Side-chain replacements in a minibinder against a nuclear transport factor 2 family protein

A tryptophan on a helix was the most distinctive residue of the site on the target, a nuclear transport factor 2 family protein from Novosphingobium. Around it lay a phenylalanine, a leucine, several glycines and a mixture of acidic and basic side chains. The binder was a helical miniprotein of 88 residues. Every structure and outcome described here was computed, and none rests on a binding measurement.

Target sequence: MNHDRADAVRDLVTRVYALAQAGDFDAIRPLFSPDFSFVEADDLAIGGTYAGFDGYLAIWGEVGRRWTAVSSRLVDLTVSDHNAVGIMELDVVSAADGQTYILEIAELFEVADDLTIKRIKPFYFNTRLANQSLAL

Starting binder sequence: MSLLEEALELAESPYFYQVLMNLASKGDELAKEALEAFRKNGADPEKLAEAILEAMRESGGDEEKIEEMLEKAREQVEEIEKEAAARQ

Backbone model:
Amino acid sequence: MNHDRADAVRDLVTRVYALAQAGDFDAIRPLFSPDFSFVEADDLAIGGTYAGFDGYLAIWGEVGRRWTAVSSRLVDLTVSDHNAVGIMELDVVSAADGQTYILEIAELFEVADDLTIKRIKPFYFNTRLANQSLAL
Amino acid sequence: MSLLEEALELAESPYFYQVLMNLASKGDELAKEALEAFRKNGADPEKLAEAILEAMRESGGDEEKIEEMLEKAREQVEEIEKEAAARQ
């Protein structure tokens, strides 16, 4: 593992998490590859591949309709020269039932040679629970 | 077009929530109020449009300032829609 490259991958993904929490999508856009895609687990109501930055924004729109509150915590961030995995804990309140769900997620970031994000693929520990929280 | 009709058009867009987040991140106070209302009302476009307008008016927004925020939001939504269409 190239130490300088891995540090750059860590800085990139750390910045994406901070900007997403702030909702500053203008600042996130240049951090994404033109070939970017977001892959949601097929078992989820919102499952599938969302191409481009507009696809990333569409995911946020889906979440916005389904969760009335979100509190997230980055528990750990593991990096390599071309990947990062963010270990996340999300406390979400379902719009449909008003209940709080605690979702554990490993988010895989694939990082291109030019230090742009090429792909985000979250892995939910419990997709059944995640789906219940996403119900309309 | 009335403010309610403008808000309804936005409420039907899949990009409105994240545009509100973006505007709020830049300090737009009416976007912050609209975003809060969105989170409480997001599933039904007609109820959402009404709730957003009410929230902005209750926070002290006058009709001209509300229209200006909705126009900024519409411009951003349209830009995202152009990008999505070009991906075809």
């Amino acid at each position: 593992m190239n130490h300088d490259r891995a540090d750059a991958v860590r800085d990139l993904v750390t910045r994406v998490y901070a900007l997403a929490q702030a909702g500053d999508f203008d600042a996130i856009r240049p951090l994404f590859s033109p070939d970017f895609s977001f892959v949601e687990a097929d078992d989820l109501a919102i499952g599938g591949t969302y191409a481009g930055f507009d696809g990333y924004l569409a995911i946020w729109g889906e979440v916005g309709r389904r969760w009335t509150a979100v509190s997230s915590r980055l528990v750990d961030l593991t990096v390599s020269d071309h990947n990062a995995v963010g270990i996340m804990e999300l406390d979400v309140v379902s719009a449909a039932d008003g209940q709080t769900y605690i979702l554990e997620i490993a988010e895989l970031f694939e990082v291109a040679d030019d230090l742009t994000i090429k792909r985000i693929k979250p892995f939910y520990f419990n997709t059944r629970l995640a789906n219940q929280s996403l119900a309309l | 077009m009335s403010l309610l009709e403008e808000a309804l058009e936005l409420a039907e867009s899949p990009y409105f929530y994240q545009v509100l987040m973006n505007l709020a991140s830049k300090g737009d106070e009416l976007a912050k109020e609209a975003l809060e209302a969105f989170r409480k009302n997001g599933a039904d476009p007609e109820k959402l449009a009404e709730a957003i307008l009410e929230a902005m008016r209750e926070s002290g927004g006058d009709e001209e300032k509300i229209e200006e925020m909705l126009e900024k939001a519409r411009e951003q939504v349209e830009e995202i829609e152009k990008e999505a269409a070009a991906r075809q």

In the starting model, binder helix 2 lay across the site. Its Y15, Y17, Q18 and M21 covered the surface around target F25, L57 and W60, while its N22, S25 and K26 met the target segment from G23 to D26. Binder helix 5 reached target R29, A51, D54 and L57. Each mutant was made from, and compared with, the best design up to that point, called the reference.

K26F made predicted affinity fall sharply. In the reference, this lysine on binder helix 2 formed salt bridges with target D24 and D26, whereas the mutant could not be placed on the target with confidence. A bulky, nonpolar ring was probably a poor neighbour for the carboxylates, which need water or polar partners. The starting design remained the reference.

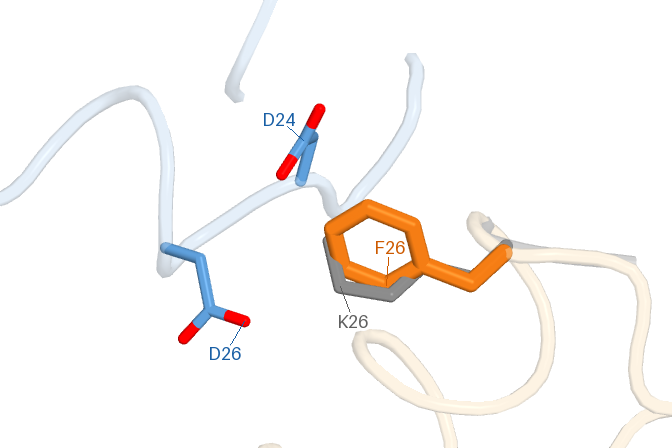
K26F is shown laid onto the reference pose beside target D24 and D26, with the old side chain in gray, the new one in orange and target residues in blue. In every panel, a dashed line is a polar contact in that particular model; the text follows the consensus of the predictions, so the two can differ.

With E6L, predicted affinity stayed about level. Neither glutamate nor leucine at this position on binder helix 1 made a lasting contact with the target, so the exchange of a charged side chain for a hydrophobic one had no direct interaction to alter. It was not kept.

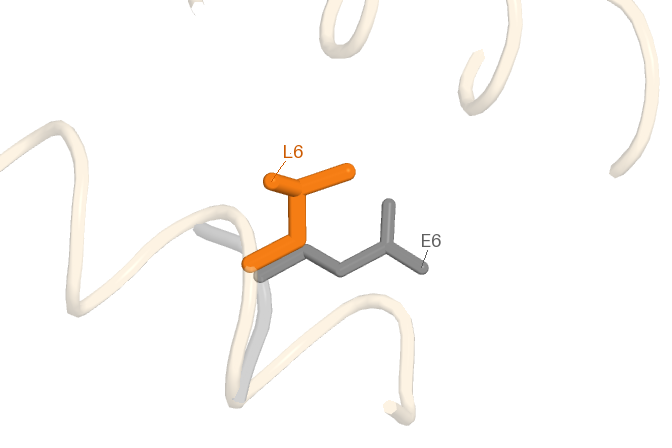
E6L is shown with no target residue near enough to be drawn.

The replacement E33K improved the modelled interface. Position 33, on binder helix 3, had no persistent target contact before or after. Elsewhere, binder A11 gained a backbone hydrogen bond to target R65, and binder P14 and V19 settled against target A58 and F25, respectively. Binder Q18 lost its hydrogen bond to the backbone of target L57, and binder M21 drew away from target F25 and W60. The charge reversal may have suited the acidic residues of the site at a distance, but the contacts gave no clear explanation. E33K was carried forward.

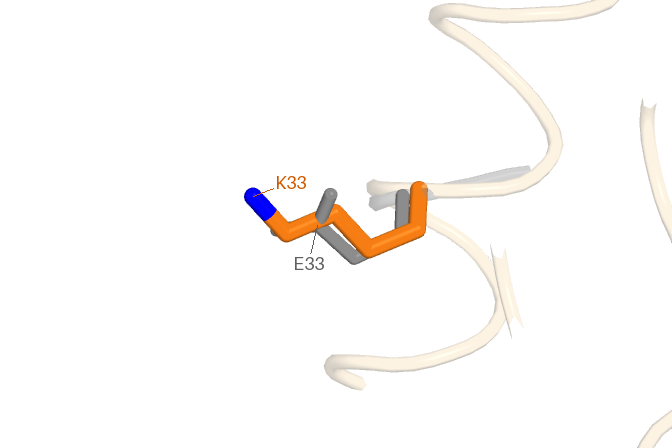
E33K is shown on the binder, without any target residue in drawing range.

Under R39Q, the modelled interface deteriorated greatly. The arginine, on binder helix 3, had rested against target T68, which the shorter, neutral glutamine only grazed. Binder P14, Y15 and V19 lost their respective contacts with target A58, D54 and F25, although binder Q18 and M21 recovered those given up with E33K. The loss of reach, of positive charge or of both may have shifted the way the binder sat. Arginine was retained.

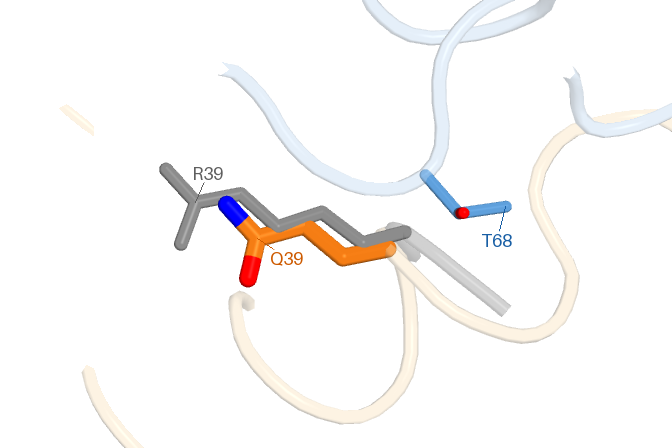
R39Q is shown next to target T68.

Predicted affinity fell when M69F was introduced. Neither side chain at this position on binder helix 5 engaged the target steadily. Even so, binder Y15 lost its packing against target D54 and L57, and binder P14 left target A58, while binder Q18 and M21 regained their starting contacts. A rigid ring in place of flexible methionine may have disturbed the binder's own packing and acted on the interface indirectly. The mutant was set aside.

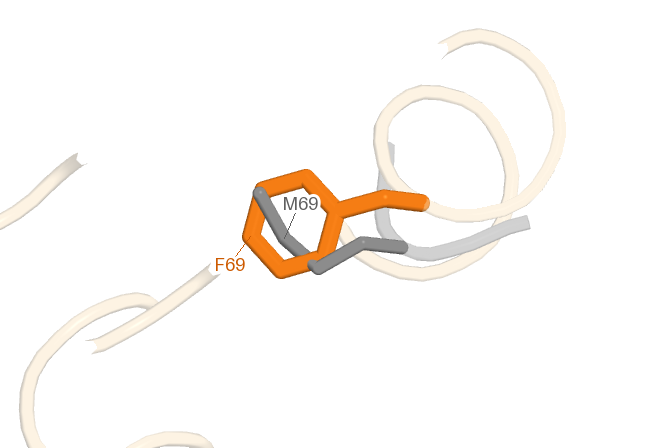
M69F is shown with no target residue close enough to appear.

A43K led to a fall in predicted affinity. The alanine, in a binder loop, had only brushed target R65 and L136, whereas lysine lay against target A95 and L136. Binder Q18 and M21 again recovered their starting contacts, but binder P14 parted from target A58, and binder V19 and I80 from target F25. New contact at the margin apparently did not pay for the rearrangement, and added positive charge was evidently not helpful everywhere. The reference was unchanged.

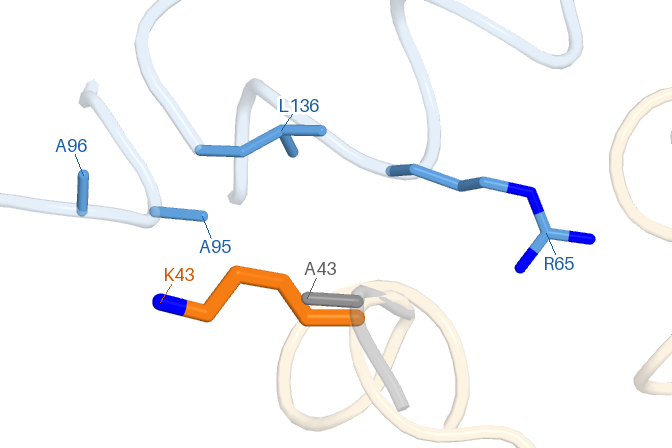
A43K is shown with target R65, A95, A96 and L136.

P14L raised predicted affinity. Proline, in the loop just before binder helix 2, had contacted target A58, and leucine extended along the same target helix to G61 and E62. Binder Y17 and M21 gained packing against target W60 and F25, respectively, and binder Q18 bonded again to the backbone of target L57. Backbone hydrogen bonds from binder A11 and S13 to target R65 were lost, as was the contact of binder Y15 with target D54. Leucine may have covered the shallow surface beside the glycine and helped to seat helix 2 in this sequence background. The reference now carried E33K/P14L.

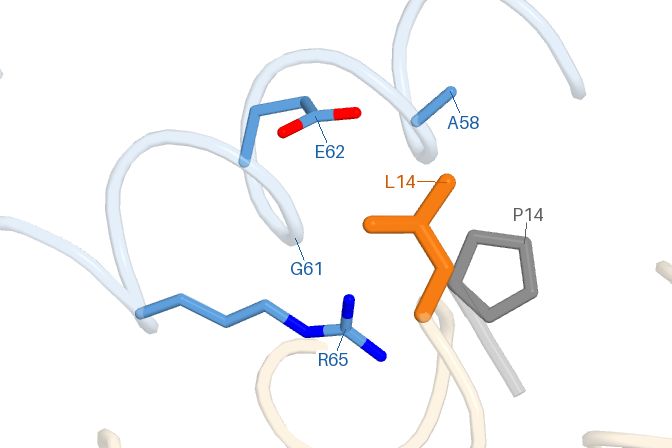
P14L is shown against target A58, G61, E62 and R65.

R39Q was tried again on this reference, and predicted affinity fell. This time both arginine and glutamine made only glancing contact with target T68, so packing did not account for the difference. A longer-range contribution from the positive charge would fit the results in both backgrounds. The replacement was not adopted.

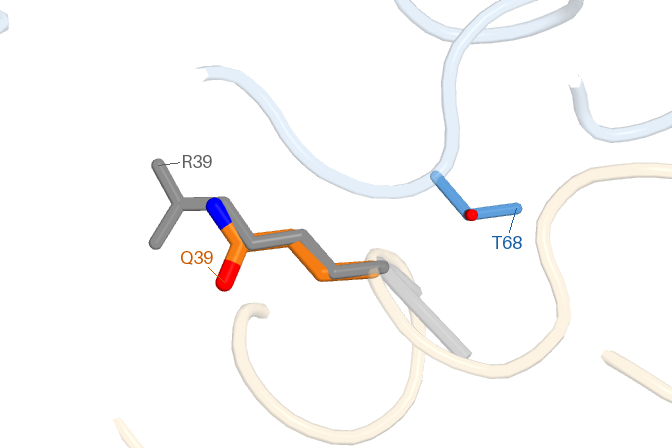
R39Q is shown in the E33K/P14L background, near target T68.

The modelled interface deteriorated with M21H. Methionine on binder helix 2 had fitted against target G23, F25 and W60, while histidine merely skimmed target A22 and G23. Binder E83 also lost its packing against target D54. A flexible, nonpolar chain can mould itself to aromatic rings, and the stiffer, more polar imidazole probably could not fill the same space. Methionine stayed.

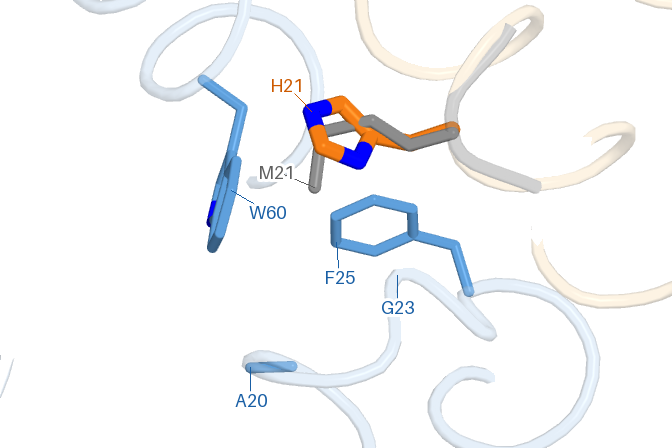
M21H is shown among target A20, G23, F25 and W60.

For N22F, the result was a large fall in predicted affinity. The asparagine on binder helix 2 had made hydrogen bonds to the backbone of target F25 and D26 and to the D26 side chain. It also leaned on target F25, and its own backbone bonded to that of target G23. No reliable binding arrangement emerged for the mutant. Phenylalanine has no side-chain hydrogen-bonding groups and was probably too bulky for so close an approach, and it was discarded.

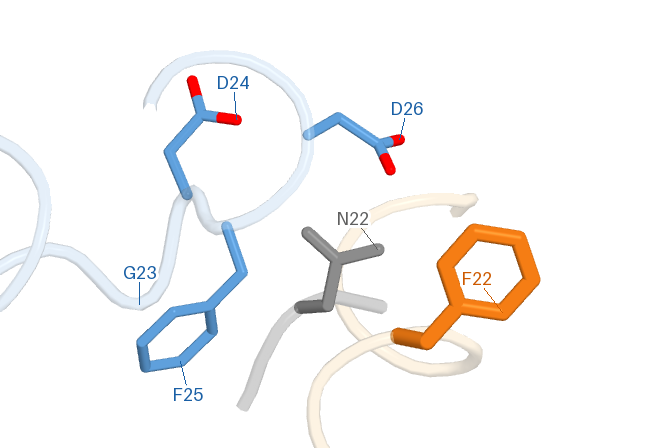
N22F is shown beside target G23, D24, F25 and D26.

R39D caused the modelled interface to deteriorate severely. The binder's arginine had been only lightly in touch with target T68, yet with aspartate the position of the whole binder became uncertain. That small contact could hardly explain the outcome. Together with the glutamine mutants, it suggested a preference for positive charge here, whether for attraction to the target or for support of the binder's own fold. The reference kept R39.

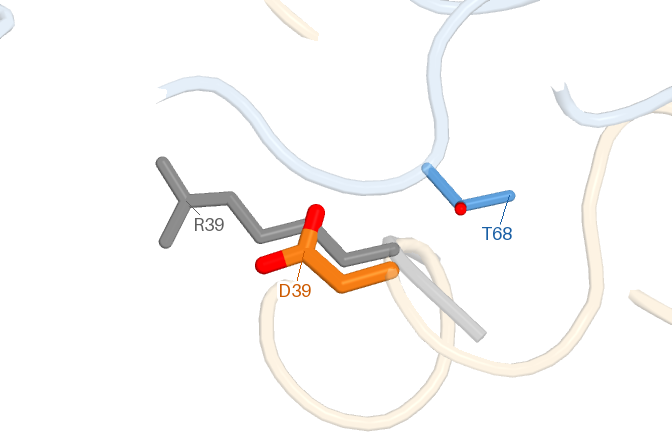
R39D is shown superimposed on the reference pose, with target T68.

Predicted affinity fell steeply in the Y17V mutant. Tyrosine on binder helix 2 had lain against target W60 and G64, and the valine variant yielded no dependable model of the complex. A broad aromatic ring can meet a tryptophan while covering the flat surface left by a glycine. Valine was probably too short to do either, and its branched shape is also less favorable in a helix. Tyrosine was kept.

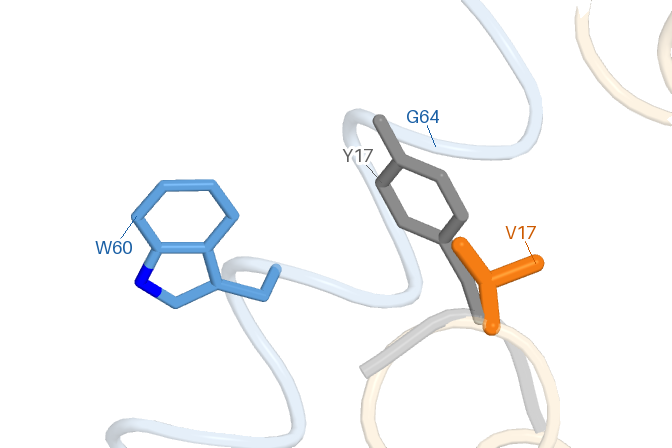
Y17V is shown overlaid on the reference pose, with target W60 and G64.

With Q18A, predicted affinity rose. Glutamine on binder helix 2 had contacted target F25, L57 and W60 and donated hydrogen bonds to the backbone of target L57 and G61. Alanine kept only the packing against F25 and L57, and binder E83 no longer pressed against target D54. The gain thus came with less contact. One interpretation was that burying a polar amide in this hydrophobic patch cost more than its hydrogen bonds returned, whereas alanine fitted easily and favored the helix. The reference became E33K/P14L/Q18A.

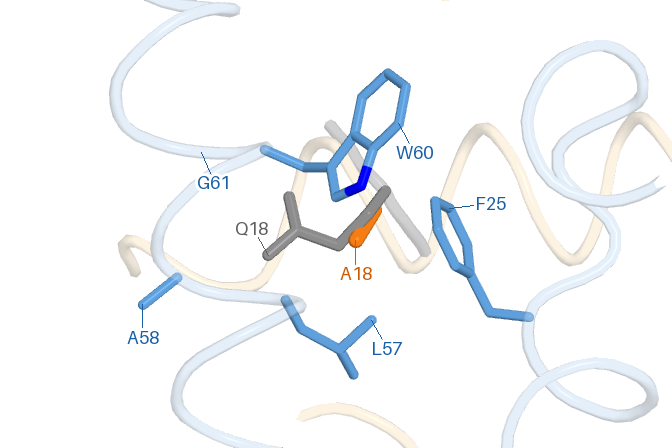
Q18A is shown with target F25, L57, A58, W60 and G61.

A18P left the modelled interface about as good as before. Proline preserved the contacts with target F25 and L57 and added target W60, and binder E83 returned to target D54. A compact, nonpolar residue again appeared to suit the position, and proline may have been tolerated because it sat near the start of the helix. With no clear gain, alanine remained.

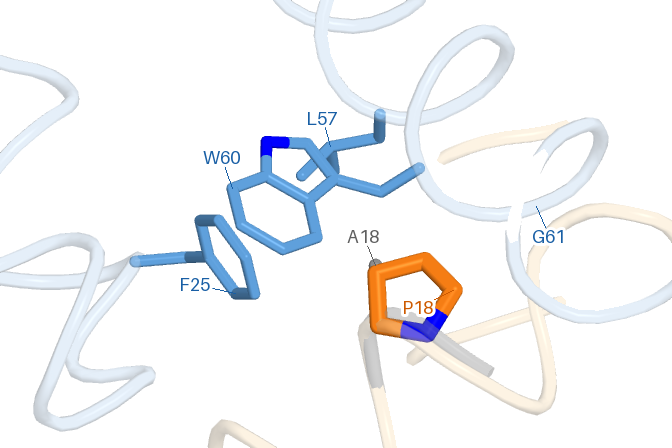
A18P is shown facing target F25, L57, W60 and G61.

Little changed in predicted affinity with K26Q. The lysine's salt bridges to target D24 and D26 gave way to a hydrogen bond from glutamine to D26, and binder R87 lost its hydrogen bond to the backbone of target A51. Set beside K26F, this suggested that the position needed a polar, flexible partner for the aspartates more than a formal charge. Lysine stayed in the reference.

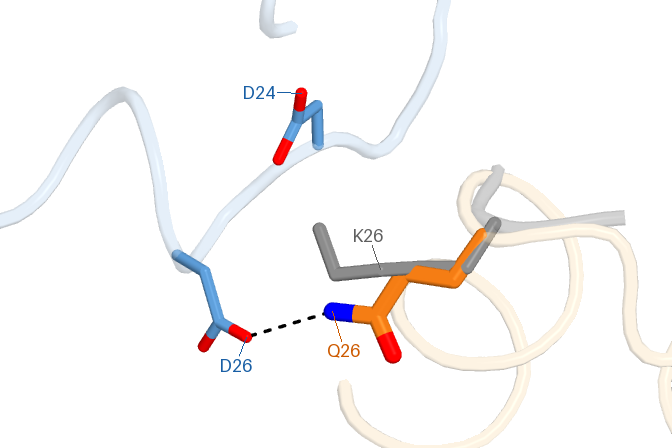
K26Q is shown alongside target D24 and D26.

The N22Q mutant roughly matched the reference in predicted affinity. Glutamine maintained the hydrogen bonds to the backbone of target F25 and D26 and rested against target D24 and D26, but the bonds to target G23 and the D26 side chain disappeared. Binder S25 lost contact with target D24, and binder K26 lost its salt bridge to D24 and its packing against D26. An amide able to bond to the target backbone therefore seemed to be the important feature, one that phenylalanine had lacked. Asparagine was retained.

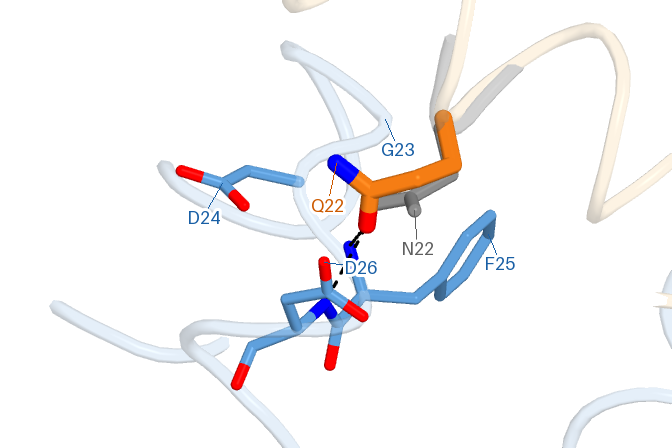
N22Q is shown with target G23, D24, F25 and D26.

The reversion L14P made no appreciable difference to predicted affinity. Leucine had packed along target A58, G61 and E62, whereas proline made only faint contact with target L57, A58 and G61. Binder F38 gained a contact with target R65, which may have compensated. The earlier advantage of leucine may also have depended on glutamine at binder position 18, since that residue had changed between the two comparisons. The reference kept leucine.

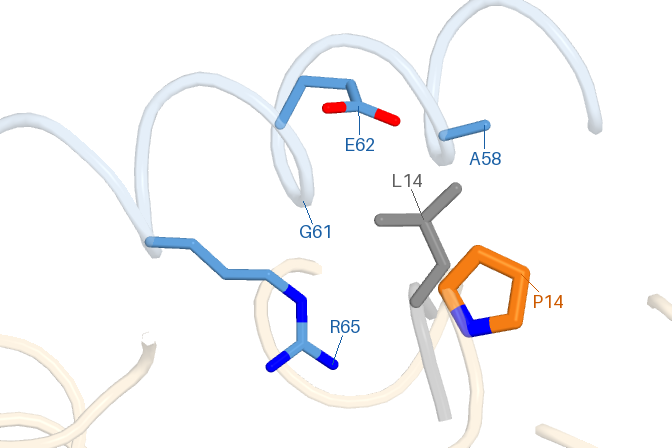
L14P is shown near target A58, G61, E62 and R65.

The best design overall carried E33K/P14L/Q18A. Its predicted affinity was far above that of the starting design, and its interface was modelled with confidence.

Final binder sequence: MSLLEEALELAESLYFYAVLMNLASKGDELAKKALEAFRKNGADPEKLAEAILEAMRESGGDEEKIEEMLEKAREQVEEIEKEAAARQ

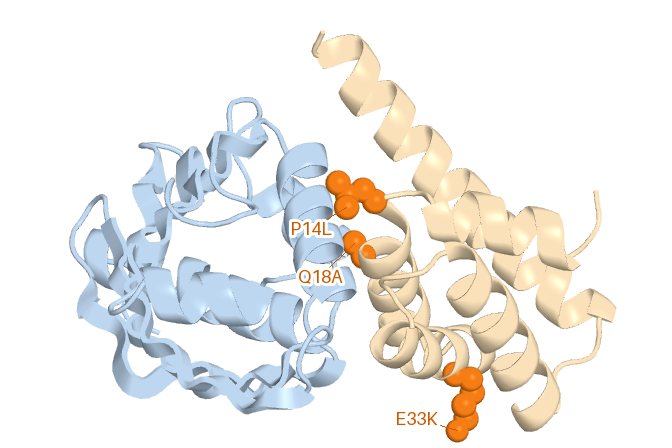
The whole final complex is shown with the target in pale blue, the binder in pale orange and the side chains introduced by E33K/P14L/Q18A as orange spheres.

Taken together, the predictions favored a binder whose helix 2 covered target F25, L57 and W60 with largely nonpolar side chains of suitable size: an aromatic ring at binder position 17, a compact alanine or proline at 18 and a flexible methionine at 21. Leucine at binder position 14 helped in one background but was dispensable in another. Against target G23 to D26, the models preferred polar partners, namely an amide at binder position 22 and lysine or glutamine at 26. Binder Y15, I80 and A84 packed around target D54, and binder E83 and R87 formed salt bridges with target R29 and D54, respectively, although none of these positions was varied.

Outside the main contact surface, the predictions favored lysine at binder position 33 and arginine at 39. They argued against phenylalanine at binder positions 22, 26 and 69, valine at 17, histidine at 21, glutamine or aspartate at 39, and lysine at 43. Additional contacts were no assurance of higher predicted affinity, which appeared to depend more on matching the size and polarity of each side chain to the target surface it faced.